The target is heat shock protein HslJ from Roseateles: MKSGLPRLLTLLGLLQLAACAQSPGGPGAPAAQPPAPTTQVAADPKLTAQARPWRLVELMGQPVKPDEQGRVPTLIFSADGASVSGFAGCNSFSGQATLGQGPQRLRLGPLAATLRACPDMALEQAYLRMLDQVDGYFADGRQLHLHRARMAPLARFEQSGP

The starting binder is a nanobody, numbered sequentially: QVQLQESGGGLVAAGGSLRLSCAASGNVNSDYSYGWYRQAPGKERELVASITSTGMMAYADSVKGRFTISRDNAKNTVYLAMASLKPEDTAVYYCAAVRADPEGSYNPRDMKYKYWGQGTQVTVSS

Structure prediction before any mutation:
């Protein structure tokens, strides 16, 4: 007579463990779901610079002088390297940054800027045009150079101080 | 010669959306840059958005985050998607165009637009 064994609590205990495994792991998930999408490539920390601004010091081979308020154009990468923003000389801008296939490849854009008017727009126009041309970079944590193809750097930046 | 025709204006409640279209015809190609201007009664005409031949965009502070300019070069058409509309957006909206040079001067406030449409009325009710 097997009916005298109250071992059903032991079987219920095992069923509860199976039920808990069933809720989180459901059919078709015996392997844990892969980590978050692997399309997020770690950005180069020498480029992103902990989201500190890069200050423009040379554009198309010409030194950049600060304006009356001591400002120069800037470039700021998000920590994940997917976006860019900054000051263009008169207006602010923002947009996408795309790391290309291979080391130190970079595209910037599409960019969107504000529409303020200033007495001299020439530096801003040259800066934004330069950003549209970029396809690569060099960064060592203190300097940033932006390039197009095998040409001399289109722009040089220096890291803002701590 | 380039002709511009705006469409998509009308009456909309505050918080609503509209999409304006600007169809360009004549001697147009992908080398053209476009702007959307607006003029409210008694106000000066103002540039609210522009898009260059290379796709660089600019927006007035008053519309940034609410308006989106775009272009379809296959159709020679420029759009202004307007969201979260306010009574202050009530105006006649004009499309403008100019051919960009290869080295293109970029000046979002003064691109010296050569061609203009007749405008389309946008009215946003309280």

All structures and changes in binding described here are computed predictions, not measurements.

Problem: The binder's A58 (CDR2) rests on target L115. In CDR3, Y106 touches target L128, while R109 touches target A117 and hydrogen-bonds to the L115 backbone. Is the A58L+Y106N+R109L mutant a better binder than the starting design?

Solution: No, it is predicted to be far poorer. No reliable bound structure emerges, so the contacts cannot say which mutation is responsible.

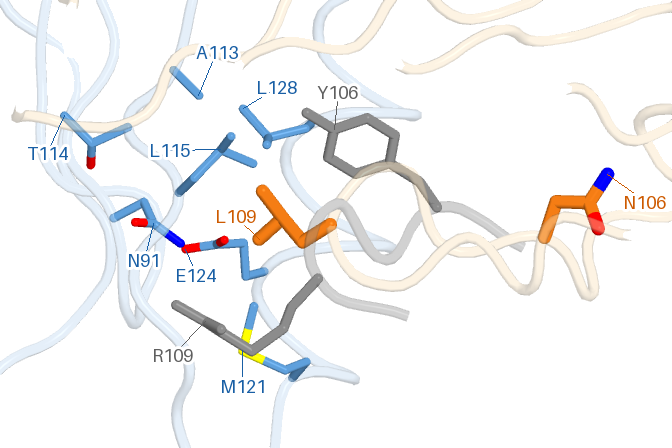
R109L+Y106N overlaid on the earlier pose near target L115 and L128, with old side chains gray, new ones orange and target residues blue. These views use one predicted model apiece and draw its polar contacts as dashes; the description keeps to bonds found in a majority of the models.

Problem: Say we engineer E103D+S105D into CDR3, where the E103 backbone hydrogen-bonds to target R129 and S105 grazes target Q125. Gain, loss, or no real change?

Solution: A predicted gain, and both mutations are kept. D103 forms a salt bridge with R129, D105 has no steady partner, and binder Y106 gains a hydrogen bond to target D132. The shorter acid may meet the arginine better, though neither mutation is tested alone.

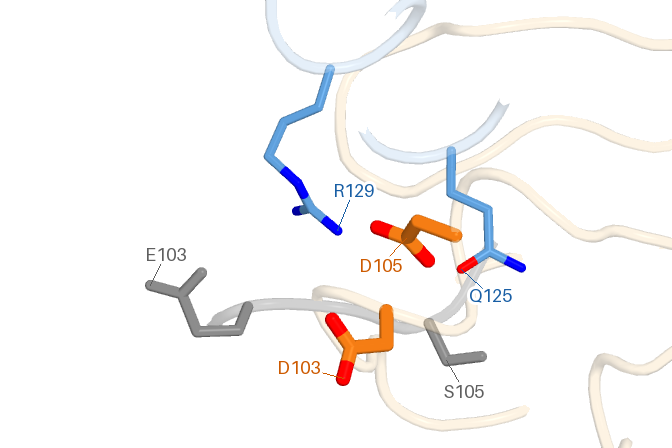
E103D+S105D beside target Q125 and R129.

Problem: Is the binder improved by M57F+P108Y? M57 (CDR2) touches target P110 and A112 and pairs backbones with target L111 and A113. P108 (CDR3) rests on target L115.

Solution: It appears not; predicted binding worsens greatly. F57 keeps the pairing, and Y108 touches target A113, L115 and L128 and hydrogen-bonds to E124, but binder Y59 loses target A112. The added bulk may disturb neighbouring packing.

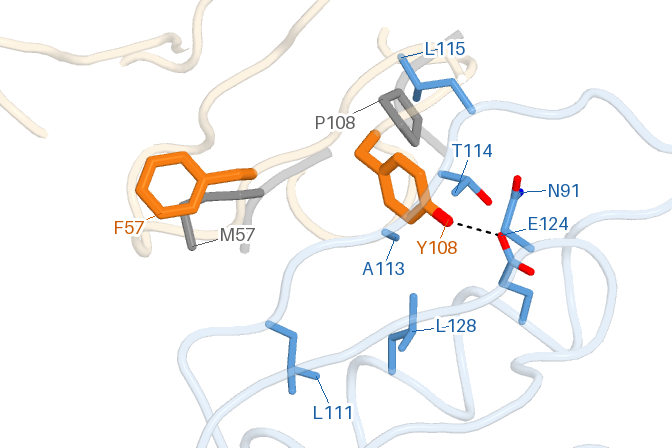
M57F+P108Y among target L111, L115 and E124.

Problem: In CDR2, T54 grazes target D132, while Y59 touches target A112 and pairs backbones with A113. Binder Y106 lies against target Q125, L128 and R129 and hydrogen-bonds to D132. Give a verdict on T54E+Y59E+Y106A: tighter, looser, or the same?

Solution: Much looser, by prediction, with no dependable pose. Removing two aromatic rings plausibly costs packing, and the new charges may contribute.

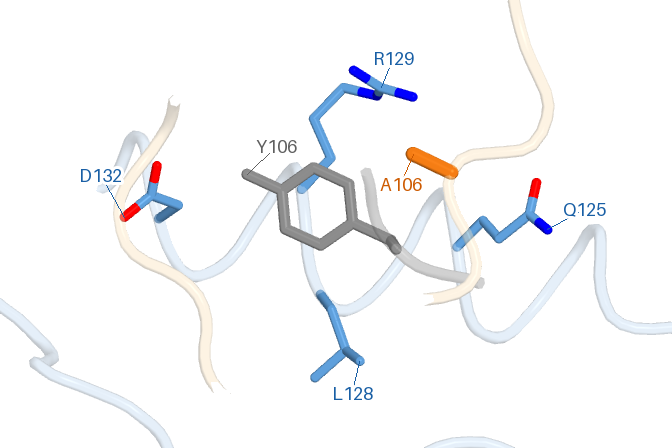
Y106A overlaid on the earlier pose near target L128, R129 and D132.

Problem: Suppose D103Y+R109A replaces the aspartate bridging to target R129 and the arginine holding target L115 and A117. Does the binder become poorer?

Solution: Yes, far poorer in the model. Y103 makes only a backbone hydrogen bond to R129, and A109 merely brushes target L115 and R116. Losing both the charge pair and the loop packing probably matters.

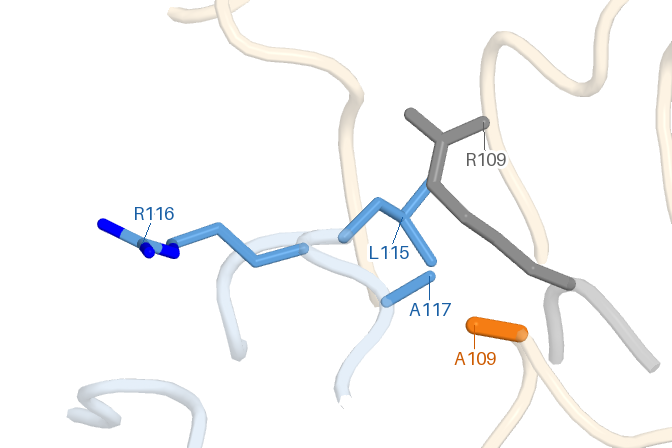
R109A beside target L115, R116 and A117.

Problem: Binder A58 touches target L115, D103 pairs with target R129, and Y106 covers the target helix from Q125 to D132. Does A58V+D103P+Y106K bind better than the best design so far?

Solution: No, it is expected to bind much worse, and cannot be placed reliably. Proline may distort CDR3, and lysine may sit badly near R129, but these effects are not separated.

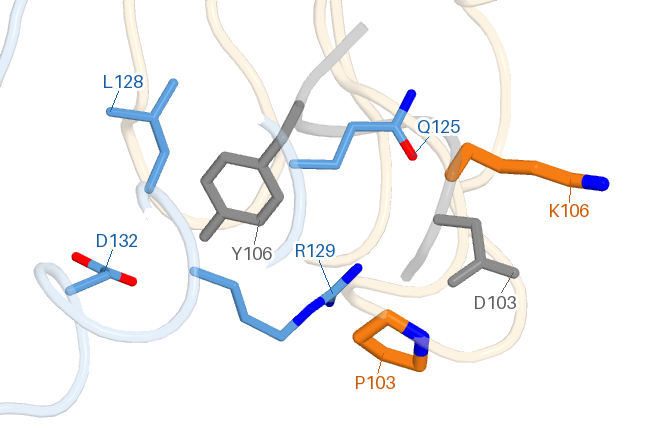
Y106K+D103P overlaid on the earlier pose near target L128, R129 and D132.

Problem: Say we introduce G55S+D103F. G55 (CDR2) skims target P110 and L111, and D103 bridges to target R129. Gain, loss, or no real change?

Solution: A large predicted loss, without a trustworthy pose. Phenylalanine cannot form a salt bridge, and position 55 may need glycine's flexibility; either could contribute.

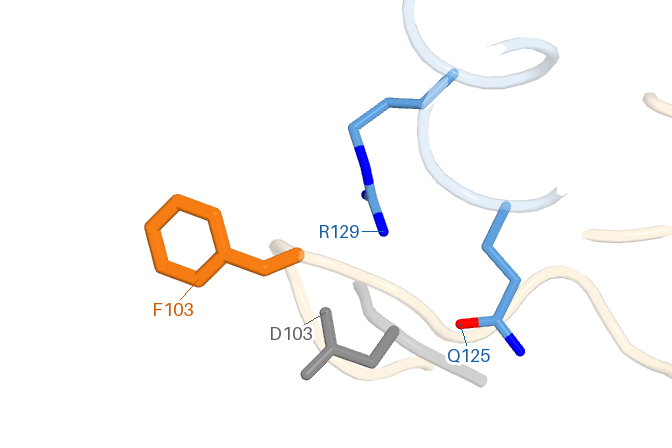
D103F overlaid on the earlier pose near target Q125 and R129.

Problem: M56 (CDR2) nestles against target L111 and L128. Is the binder improved by M56L?

Solution: It appears so, by a large predicted margin, and M56L is kept. L56 touches L111 and adds no partner, so contacts do not explain the gain. Perhaps the less flexible leucine settles more readily on this hydrophobic patch.

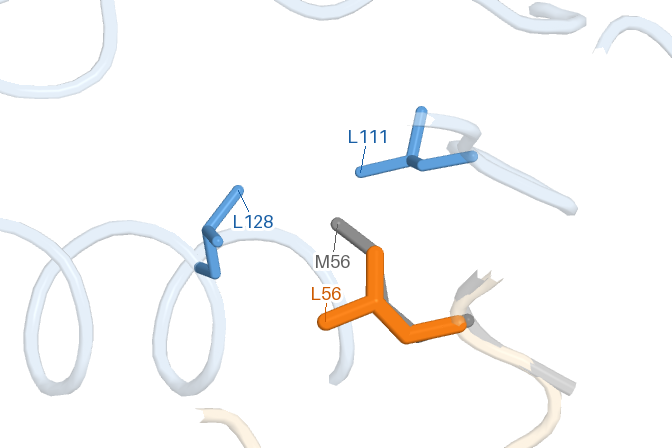
M56L beside target L111 and L128.

Problem: Give a verdict on A58G+Y106F+R109Q: tighter, looser, or the same? A58 touches target L115, Y106 lies along the target helix and hydrogen-bonds to D132, and R109 holds target L115 and A117.

Solution: Tighter in the model, and all three carry forward. G58 only skims target A113 and L115, F106 lies against target L128, R129 and D132, and Q109 meets target L115 and M121. The hydrogen bonds from Y106 and R109 seem dispensable here, though no single mutation can take the credit.

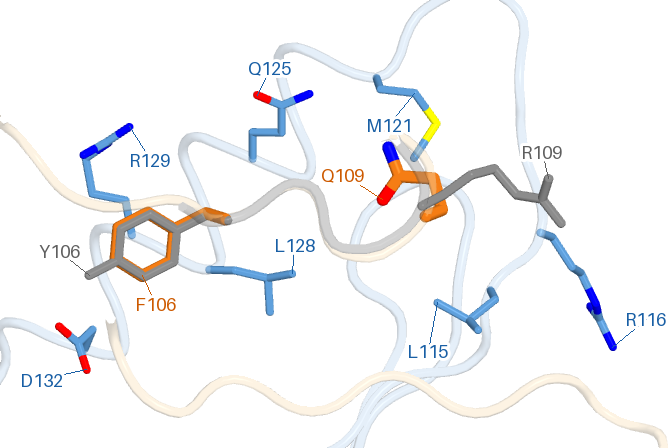
Y106F+R109Q among target L115, M121, L128 and D132.

Problem: Binder M57 pairs with the target strand at L111 and A113, G104 (CDR3) grazes target R129, and F106 covers target L128, R129 and D132. Would M57L+G104D+F106Q make a poorer binder?

Solution: Yes, a far poorer one is predicted. L57 keeps the pairing and D104 still grazes R129, but Q106 only brushes target Q125. The pose shifts, binder D103 loses its hold on R129 (by now a backbone hydrogen bond), and Q109 trades target M121 for A117. Losing the ring is a plausible cause.

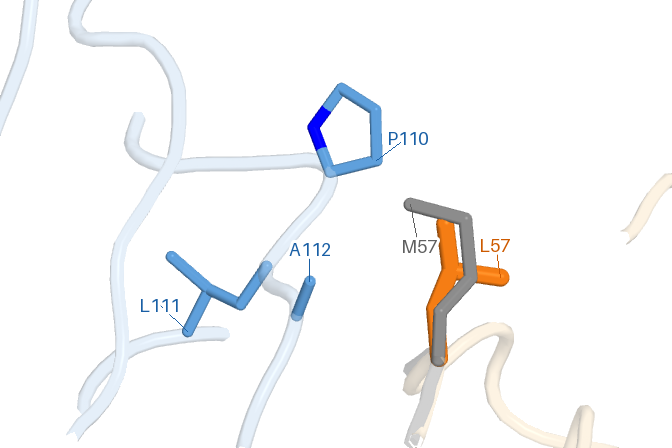
M57L beside target P110, L111 and A112.

Problem: S50 (CDR2) lightly touches target L115, while Y59 rests on target A112 and pairs backbones with A113 and L115. Does S50L+Y59W outperform the best design so far?

Solution: No, its computed binding is far poorer, with no convincing placement. One or both larger side chains may crowd the backbone pairing.

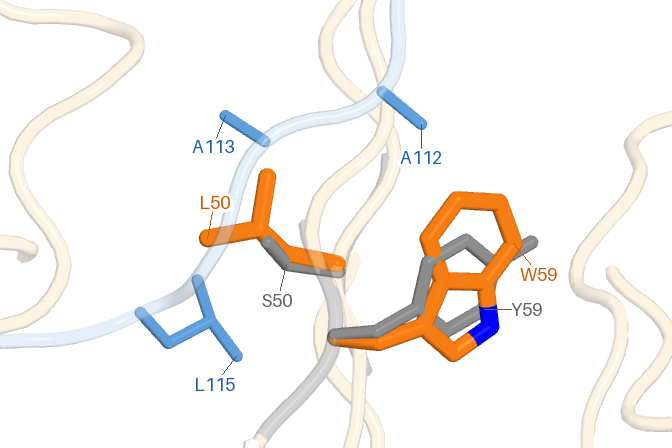
Y59W+S50L overlaid on the earlier pose near target A112, A113 and L115.

Problem: Say we make S50V+F106L+Q109W. S50 skims target L115, F106 covers target L128, R129 and D132, and Q109 touches target L115 and M121. Gain, loss, or no real change?

Solution: A large computed loss. Without a reliable pose the cause is uncertain, though tryptophan may be too bulky beside L115.

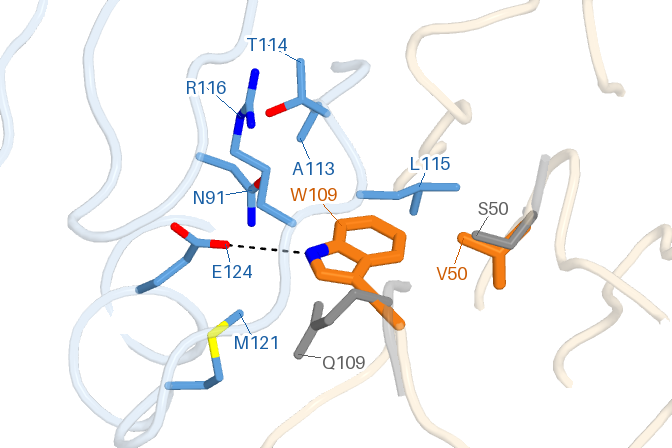
Q109W+S50V among target L115, R116 and M121.

Problem: N107 (CDR3) leans on target Q125. Is the binder improved by N107Y?

Solution: It appears not; modelled binding worsens sharply. Y107 touches and hydrogen-bonds to target M121, A122 and Q125, yet binder Q109 loses M121. The ring may displace its neighbour, and extra contacts need not mean a better fit.

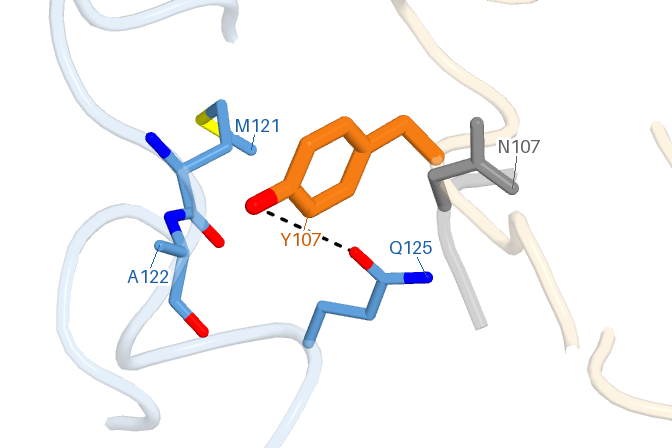
N107Y beside target M121, A122 and Q125.

Problem: Binder Y59 lies along target A112, A113 and L115, F106 covers target L128, R129 and D132, and N107 meets target Q125. Give a verdict on Y59L+F106L+N107S: tighter, looser, or the same?

Solution: Far looser, as modelled. L59 retains only the backbone bond to A113, L106 touches Q125 and R129 but misses L128, and S107 stays on Q125. Leucines probably cannot replace the rings' broad surfaces.

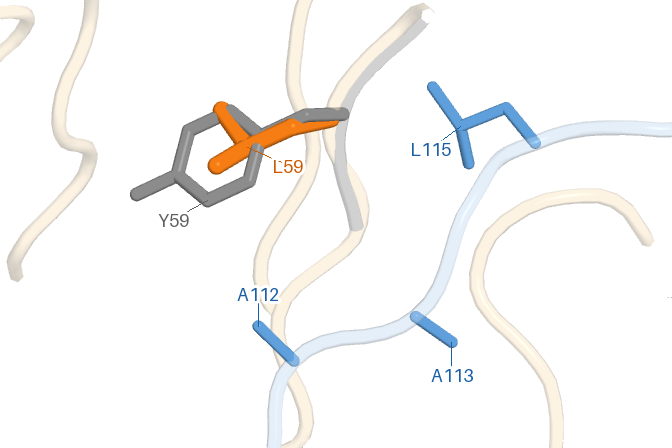
Y59L beside target A112, A113 and L115.

Problem: Suppose N107H replaces the asparagine resting on target Q125. Does the binder become poorer?

Solution: Yes, it is predicted to be poorer. H107 still touches Q125, but binder Q109 moves from target M121 to A117. Both rings tried at 107 cost the M121 contact, suggesting limited room.

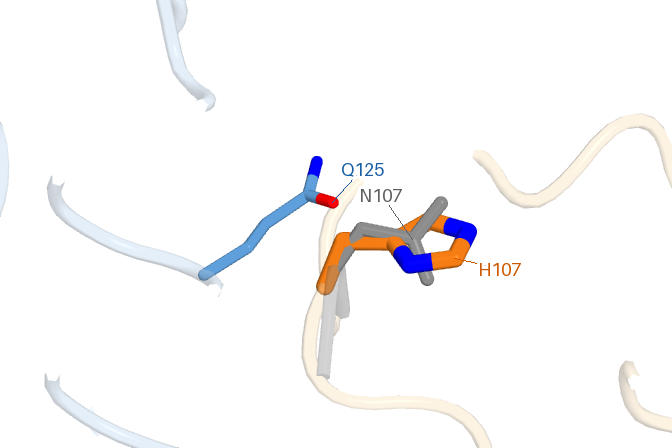
N107H beside target Q125.

Problem: Binder G58 skims target A113 and L115, the D103 backbone hydrogen-bonds to target R129, and F106 covers target L128, R129 and D132. Is G58L+D103E+F106W better than the best design so far?

Solution: No, it is predicted to bind far more weakly. L58 reaches L115, E103 has no lasting contact, and W106 shifts to target E124, Q125 and L128. Binder D61 loses its salt bridge to target R116, and Q109 leaves target L115 and M121 for A117. Added bulk may push the interface out of alignment.

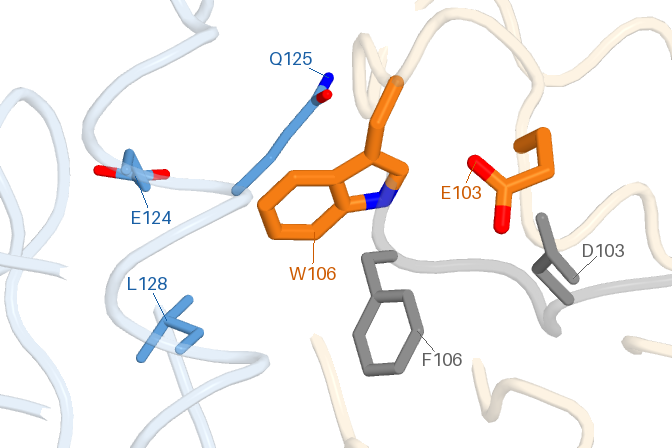
F106W+D103E near target E124, Q125 and L128.

The best design overall, predicted to bind far better than the start, carries M56L+A58G+E103D+S105D+Y106F+R109Q: QVQLQESGGGLVAAGGSLRLSCAASGNVNSDYSYGWYRQAPGKERELVASITSTGLMGYADSVKGRFTISRDNAKNTVYLAMASLKPEDTAVYYCAAVRADPDGDFNPQDMKYKYWGQGTQVTVSS

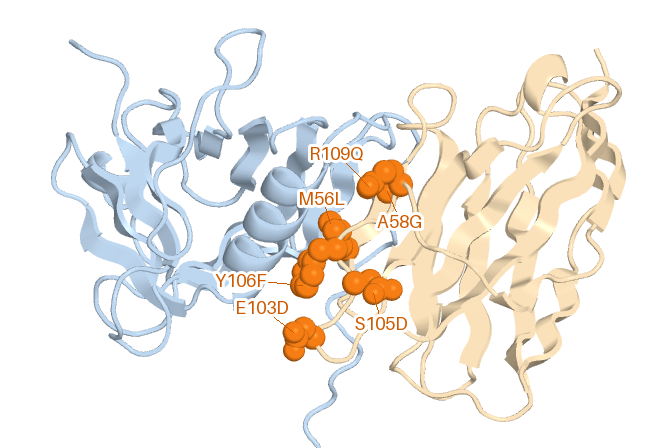
The final complex, with the target pale blue, the binder pale orange and the mutated side chains as orange spheres.

The predictions favor a binder whose M57 and Y59 pair backbones with target L111, A113 and L115, with leucine at binder position 56 against target L111 and L128. M56L is the only gain traced to a single mutation. Binder L47 (framework), P108 and Q109 surround target L115, Q109 also reaches target M121, and framework D61 supplies an acid for target R116. Along the target helix, the predictions favor aspartate at 103 near R129, phenylalanine at 106 over L128, and a compact asparagine at 107 against Q125.

They disfavor rings at binder position 107. On the less direct evidence of combined mutations, they also disfavor added bulk at 50, 58 and 108, replacing Y59 or D103, and non-aromatic or oversized side chains at 106.